# Design review of a minibinder against cytidine deaminase

The target was cytidine deaminase from Gammaproteobacteria.

Target sequence: VRTQSGKILTSVAPDVKNDALSLCMEVGAYLEAHKLNEVVTHSLCICREDEHGEFLVLSPCGICQERLVHWGGDVRAAISTEKNELVCKTLRELMPHHWSIVNGKAL

Starting binder sequence: AAPVPDAVGRAVARVIDRYLARNPIPVIPMSEINRAIARKIERLRRQAQRSPRLRRRFRRQLRQLRRLSIKLTPA

Folding the sequences together gives this model.
Amino acid sequence: VRTQSGKILTSVAPDVKNDALSLCMEVGAYLEAHKLNEVVTHSLCICREDEHGEFLVLSPCGICQERLVHWGGDVRAAISTEKNELVCKTLRELMPHHWSIVNGKAL
Amino acid sequence: AAPVPDAVGRAVARVIDRYLARNPIPVIPMSEINRAIARKIERLRRQAQRSPRLRRRFRRQLRQLRRLSIKLTPA
Repeated sequence: VRTQSGKILTSVAPDVKNDALSLCMEVGAYLEAHKLNEVVTHSLCICREDEHGEFLVLSPCGICQERLVHWGGDVRAAISTEKNELVCKTLRELMPHHWSIVNGKAL
Repeated sequence: AAPVPDAVGRAVARVIDRYLARNPIPVIPMSEINRAIARKIERLRRQAQRSPRLRRRFRRQLRQLRRLSIKLTPA
């Protein structure tokens, strides 16, 4: 299956003075996709230690994976690898036993 | 002027699109991603030299560019 970028939504993690207000870096782009009624097909989160470092891939946490489920099990998320390579897995692959199975369908 | 995260995100997306054109399940060396990011940041740095205000905004955005999320949508 061929996928092409149609629109790119970006966001950064907010700077917070109180850690209880912290949000994942993806939240801004996630909310924007909903506002624009755009369908997310791929999600990549990258991080670096500071402005002098190189970026590494950061796998989505469980909360981030659950947010992406809105667009289905075929959504591809970039995951961390030992070789520092950008590799994507589908949400179906990341959550093969997702709770939605109780509704009669896997992701 | 586009914010730094948006410009960097587009540069990354172009690399991803090149790999996707060859293979629907690509393996992309992060060195390629980082090279594209570094080139875009340098171009943005040069553009920001036009004024002290632009330079200050660029530096702030660059320092805040530590955790970036990029989401792609269909064409």

None of these binders was made or assayed, so every structure and outcome is a computed prediction.

## The binder's strand and first helix

Trial 1 introduced Leu72Phe in the binder's strand, and the modelled interaction got stronger. Leucine had rested against target Ile8 and His42, with backbone hydrogen bonds to Thr41 and His42. Phenylalanine kept these and also reached target Ser5, while target Ile8 exchanged a contact with binder Ala13 for one with binder Ile70. The broad ring probably filled this site better. The variant became the template, the best design so far and the base for further mutations.

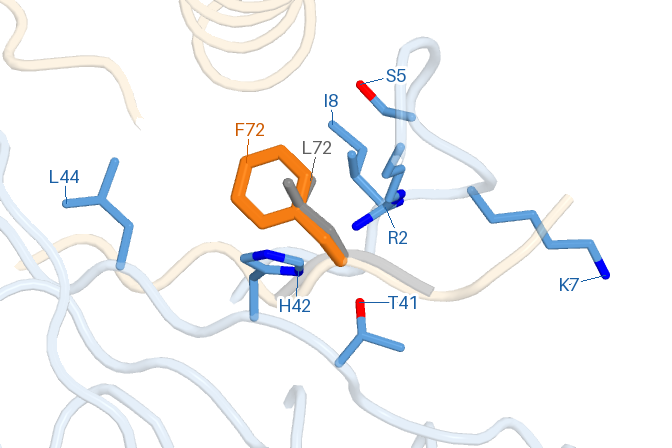
Leu72Phe near target Ser5, Ile8 and His42, with the old side chain gray, the new one orange and target residues blue. Only one of the repeated predictions is pictured each time, with dashes for its possible hydrogen bonds; a bond that most other predictions lack is treated as absent in the text.

In trial 2, Leu20Arg in the first helix had a positive predicted effect. Leucine had only grazed target Arg2, whereas arginine lay against target His42 and hydrogen-bonded to it. A long side chain with a polar tip seemed better suited to reaching the histidine. Arg20 joined the template.

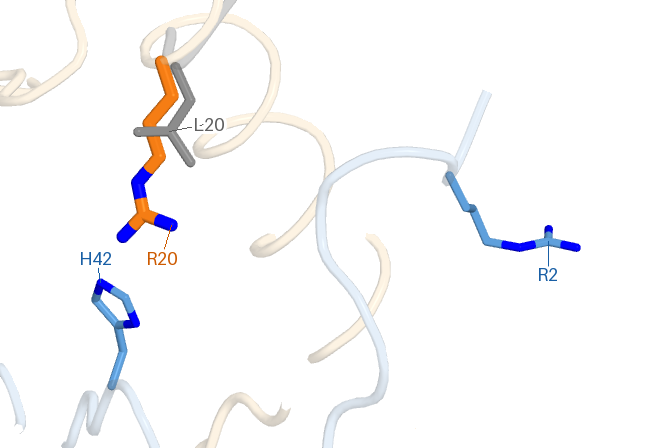
Leu20Arg with target Arg2 and His42.

Trial 3 made Ser69Ala in the strand, and the design ranked far lower. Both residues formed a backbone hydrogen bond with target Ser11 and touched Met25 and Glu26, and binder Ile70 even gained a contact with target Leu44. The contacts did not explain why removing the hydroxyl cost so much. The template kept serine.

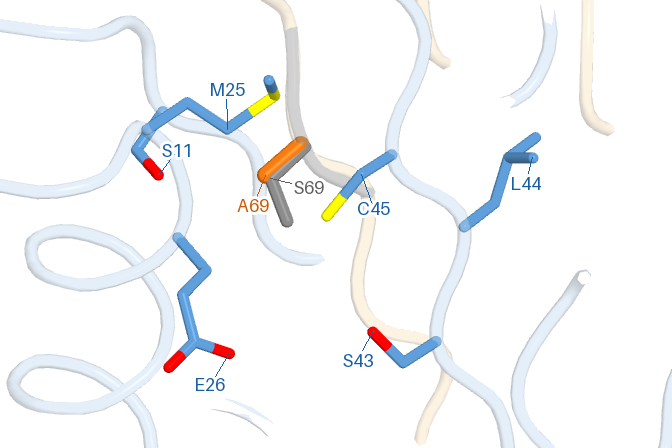
Ser69Ala with target Ser11, Met25 and Glu26.

With Ile16Tyr in the first helix, trial 4 had a strongly negative predicted effect. Isoleucine had made a hydrophobic contact with target Leu86. The variant could not be placed reliably on the target, so its contacts were unknown, although the larger ring may have been hard to accommodate. The mutation was dropped.

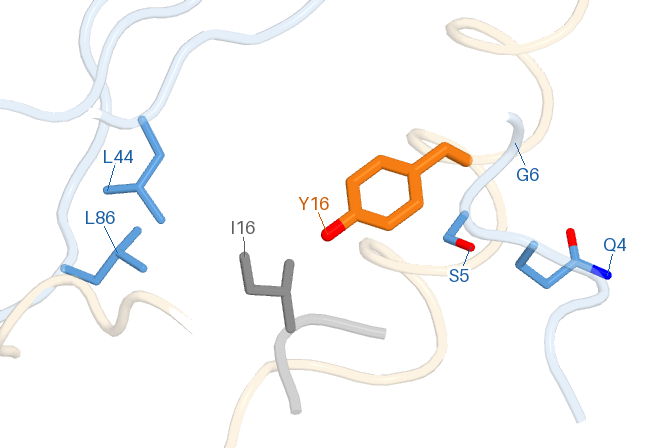
Ile16Tyr laid onto the earlier design's pose, with target Ser5, Leu44 and Leu86.

## Around target Arg48 and Val12

Trial 5, Ile41Leu in the second helix, left the ranking about the same. Either isomer only brushed target Arg48, suggesting that this position contributed little directly. The backbones of binder Leu62 and Leu65 lost their hydrogen bonds to that arginine at no evident cost. The template was unchanged.

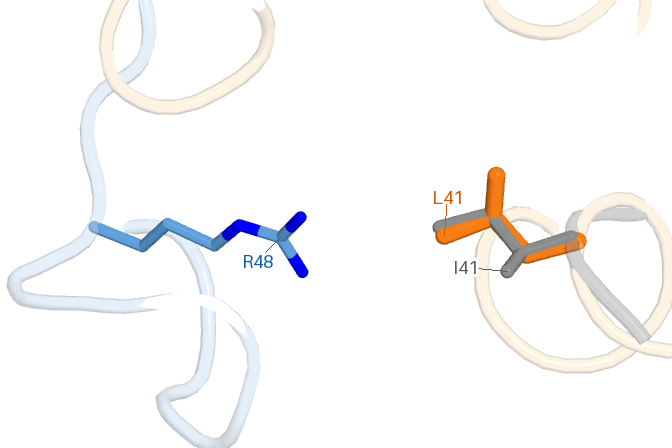
Ile41Leu beside target Arg48.

The predicted effect of Pro5Ser, early in the first helix, was neutral in trial 6. Proline's nonpolar contact with target Val12 gave way to a hydrogen bond with target Thr10, and binder Leu65 lost its backbone bond to target Arg48. The gain and losses may have offset each other, and proline stayed.

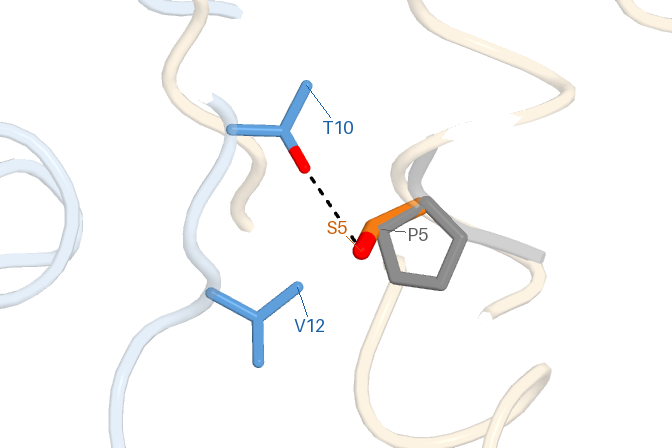
Pro5Ser with target Thr10 and Val12.

Trial 7 placed Leu65Trp in the loop before the strand, and the modelled interaction got much weaker. Tryptophan kept leucine's contacts with target Phe55 and Arg48 and added Val12. Some contacts appeared along the strand, but binder Arg67 lost its backbone bond to target Ala13, and binder Ile70 lost touch with target Ile8. The bulky indole may have shifted how the strand sat. Leucine was retained.

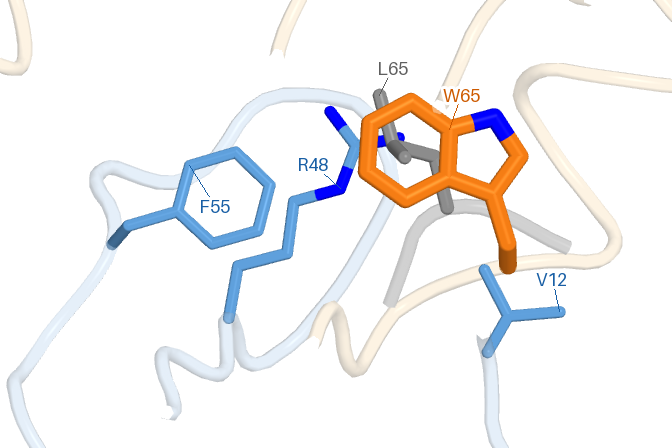
Leu65Trp among target Val12, Arg48 and Phe55.

## The strand near target Glu26, and outlying sites

Trial 8 combined Ile25Asn/Gln64Arg/Lys71Val, and the design ranked higher. In the loop after the first helix, Ile25 had lacked a steady partner, whereas Asn25 hydrogen-bonded to target Arg76. In the third helix, Gln64 had scarcely reached target Val12, whereas Arg64 formed a salt bridge with target Asp15.

On the strand, Val71 gave up lysine's salt bridge with target Glu26 and hydrogen bond to Ser43. It kept the backbone bond to target Leu9 and the contacts with Ala29 and Val40, and added Tyr30, a largely nonpolar group of neighbours suited to valine. No single mutation could be credited, and all three entered the template.

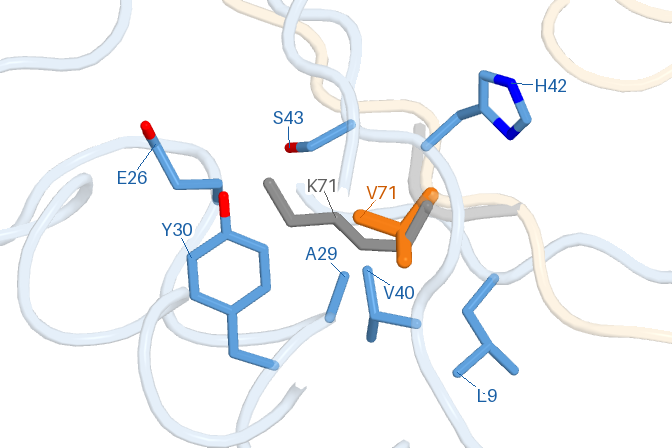
Lys71Val with target Glu26, Ala29, Tyr30 and Val40.

Trial 9 applied Ser69Ala to this new template, and the predicted effect was positive. The contacts with target Ser11, Met25 and Glu26 again stayed the same, while binder Met30 gained target Leu56 and binder Phe72 regained target Ser5. The reversal from trial 3 showed a dependence on the intervening mutations. Possibly serine's hydroxyl suited the polar environment of binder Lys71 and target Glu26, and alanine fitted better once the lysine was gone, but no variant isolated that link. Ala69 was carried forward.

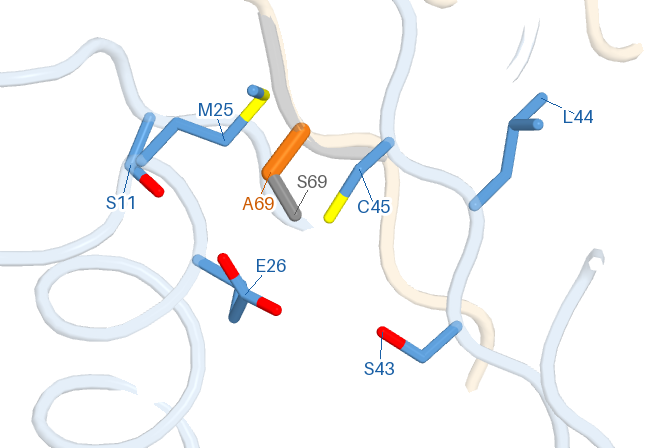
Ser69Ala beside target Met25, Glu26 and Ser43.

## Around target Leu86 and Ser5

In trial 10, Met30Leu in the second helix made little difference to the modelled interaction. Leucine lost methionine's contact with target Phe55 but still met Leu56, Val57, Asn84 and Glu85 and kept the backbone bond to Asn84. This patch apparently accepted either hydrophobic side chain. Methionine remained in the template.

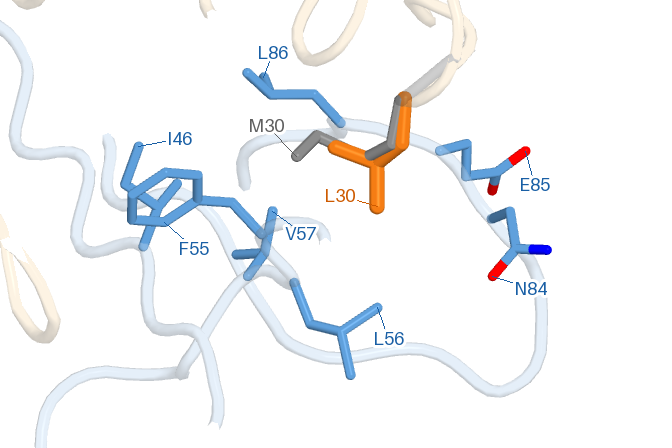
Met30Leu with target Phe55, Leu56, Val57, Asn84 and Glu85.

Trial 11, Asp17Met/Ile28Val/Ile33Leu, ranked about level with the template. In the first helix, aspartate's hydrogen bond to the backbone of target Ser5 was replaced by methionine lying against Gln4 and Ser5. Binder Val28 in the loop preserved the backbone bond to target Leu86, and binder Leu33 in the second helix still touched that residue. Other contacts came and went, so opposing effects could have cancelled. None of the mutations was kept.

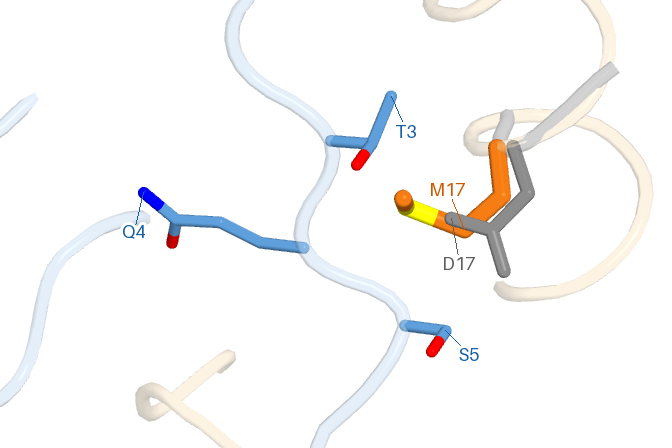
Asp17Met with target Thr3, Gln4 and Ser5.

## Both faces of the strand and the neighbouring helix

Trial 12 made the reversion Phe72Leu, and the modelled interaction got weaker. Leucine touched the same target residues, including Ser5, so reaching Ser5 could not alone account for phenylalanine's advantage. Despite some gains elsewhere, binder Arg20 lost its contact with target His42, as did binder Ile70 with target Ile8. The ring may have helped seat its neighbours, and it stayed in the template.

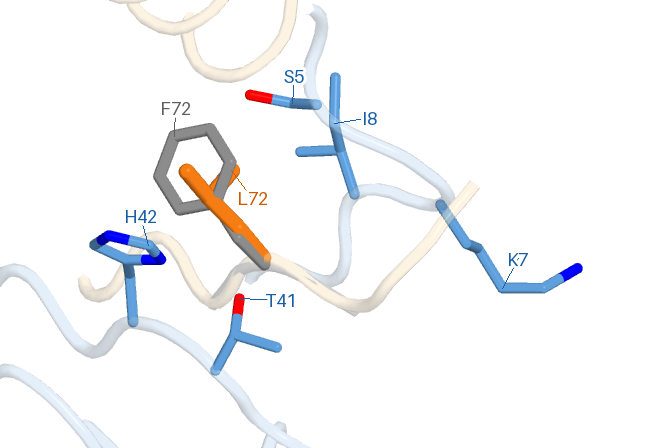
Phe72Leu with target Ser5, Ile8 and His42.

For Ala69Val, in trial 13, the predicted effect was strongly negative. Valine retained alanine's partners and added target Cys45, but binder Arg20, Met30 and Phe72 lost contacts with target His42, Leu56 and Ser5, respectively. As serine and alanine had each been preferred in one setting, the site probably had room only for a small, unbranched residue. Alanine was kept.

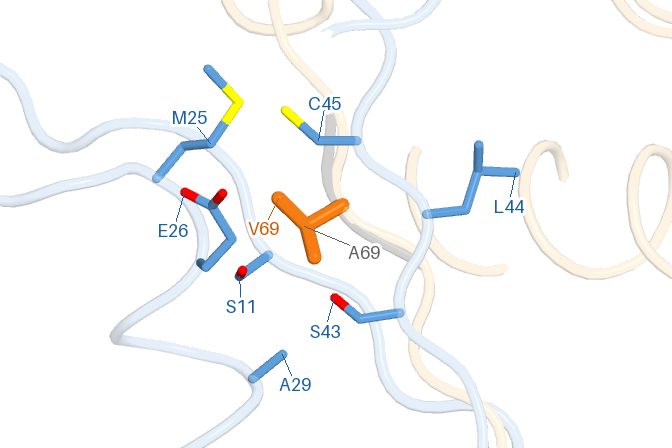
Ala69Val with target Met25, Glu26 and Cys45.

Trial 14 introduced Phe72Ile, which ranked lower. Isoleucine held the backbone bonds and the contacts with target Ile8 and His42 but did not reach Ser5. As in trial 12, binder Arg20 and Ile70 lost their contacts with target His42 and Ile8. That supported the inference that a flat ring suited this site better than a branched aliphatic group, and Phe72 remained.

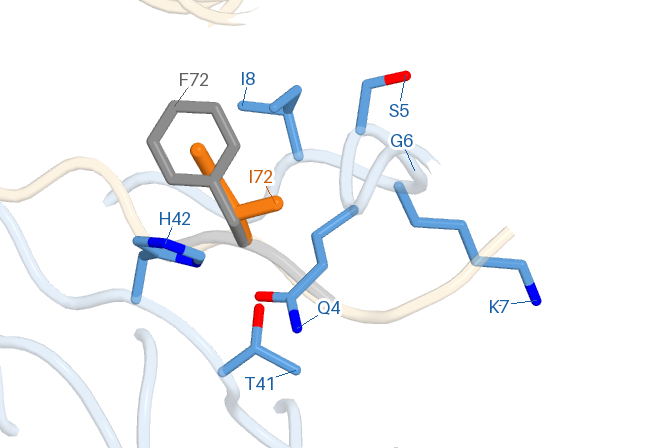
Phe72Ile with target Ser5, Ile8, Thr41 and His42.

The ranking hardly moved with Val71Phe in trial 15. Phenylalanine kept valine's contacts and extended to the target's Glu26, Ser43 and Leu68. Binder Arg67 recovered its backbone bond to target Ala13, while binder Met30 and Phe72 lost target Leu56 and Ser5. The site appeared to have room for a ring without rewarding it, and the template kept valine.

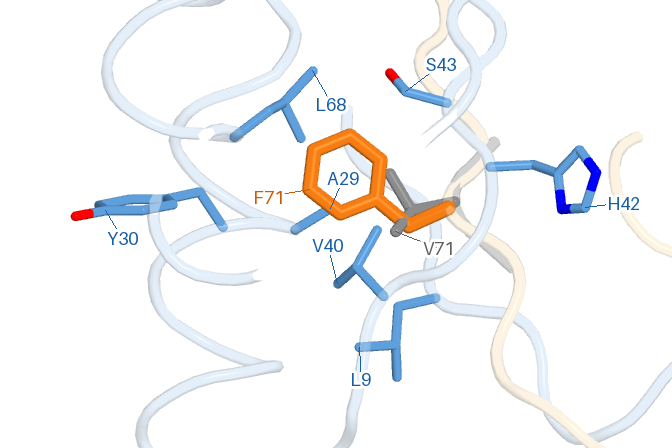
Val71Phe with target Ala29, Tyr30, Val40 and Leu68.

Trial 16 combined Arg66Lys/Leu68Lys/Ile70Val in the strand and the loop before it, and the modelled interaction became far weaker. The three positions kept their backbone bonds to target Arg48, Ile46 and Leu44. Binder Lys68 gained a hydrogen bond to target Thr10 but put a charged residue against hydrophobic Ile46, and the shorter binder Val70 lost the side-chain contacts with target Ile8 and Leu44. Farther away, binder Met30 lost its backbone bond to target Asn84. Poorer hydrophobic packing was a plausible cause, though no mutation was isolated. The set was discarded.

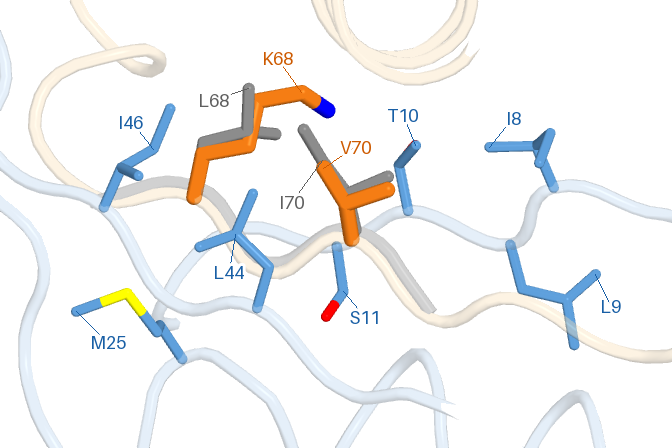
Leu68Lys/Ile70Val with target Ile8, Thr10, Leu44 and Ile46.

In trial 17, Asp17Glu in the first helix had essentially no predicted effect. The longer acid lost the hydrogen bond to the backbone of target Ser5 and only skimmed Gly6. Together with trial 11, this suggested that the bond was dispensable. The template kept aspartate.

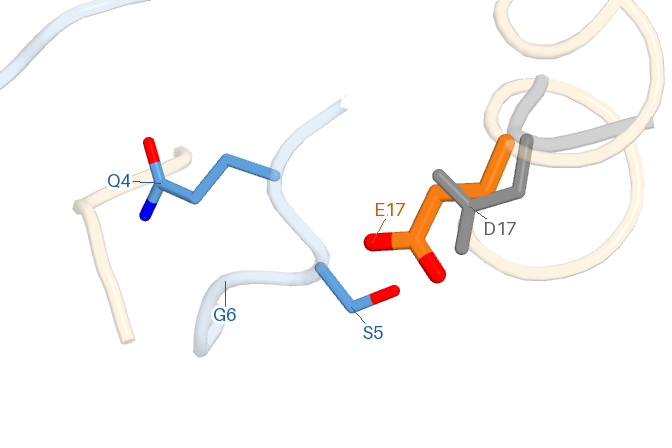
Asp17Glu with target Gln4, Ser5 and Gly6.

Trial 18 put Val71Pro in the strand, and the design ranked far lower. The backbone bond to target Leu9 and the contacts with Ala29, Tyr30 and Val40 disappeared, and proline instead lay against target Val1, Arg2 and Ile8. Proline lacks an amide hydrogen and restricts the backbone, which probably disrupted strand pairing here. It was not adopted.

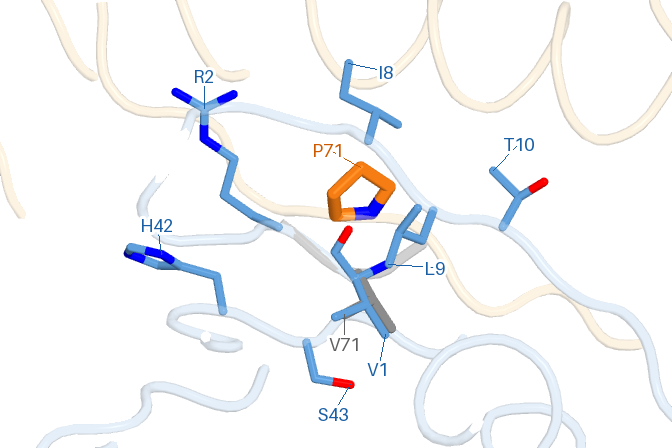
Val71Pro with target Val1, Arg2, Ile8 and Leu9.

## The interface as a whole

The best design was the template from trial 9. It carried Leu20Arg/Ile25Asn/Gln64Arg/Ser69Ala/Lys71Val/Leu72Phe and ranked far higher than the starting binder, and its interface was predicted with confidence.

Final binder sequence: AAPVPDAVGRAVARVIDRYRARNPNPVIPMSEINRAIARKIERLRRQAQRSPRLRRRFRRQLRRLRRLAIVFTPA

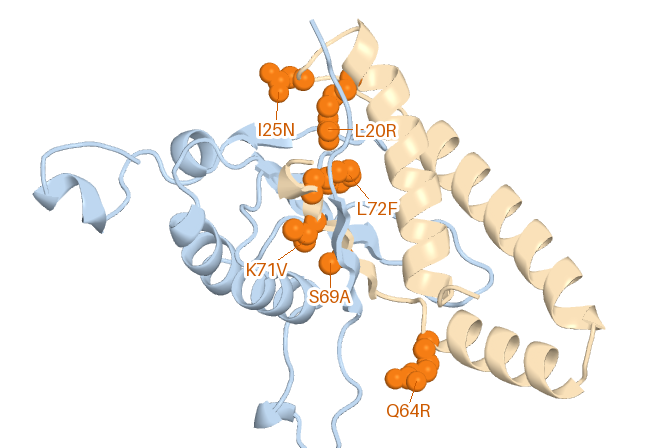
The final complex, with the target pale blue, the binder pale orange and side chains that differ from the start as orange spheres.

The predictions favored a binder built around a strand whose backbone paired with two target segments, Lys7 to Ser11 and Thr41 to Ile46. One face suited substantial hydrophobic side chains: binder Leu68 and Ile70 against target Ile46, Leu44 and Ile8, and phenylalanine over leucine or isoleucine at 72. On the other face, binder position 69 needed to be small, with serine preferred before the mutations that included Lys71Val and alanine afterward. Position 71 accepted valine or phenylalanine against target Ala29, Tyr30 and Val40.

Around the strand, the favored design covered target Phe55 and Leu86 with aliphatic residues at binder positions 16, 30, 33, 37 and 65, and set Arg20 beside target His42. Binder Asn25 and Arg64 supplied polar partners for target Arg76 and Asp15, though they were favored only as a group with Val71. Binder positions 5, 17, 30 and 41 tolerated the replacements tried.

The predictions argued against tyrosine at binder position 16, tryptophan at 65, valine at 69, proline at 71, and the combination that put lysine at 66 and 68 and shortened 70. They appeared to reward side chains that left the strand well seated more than those that simply touched more of the target.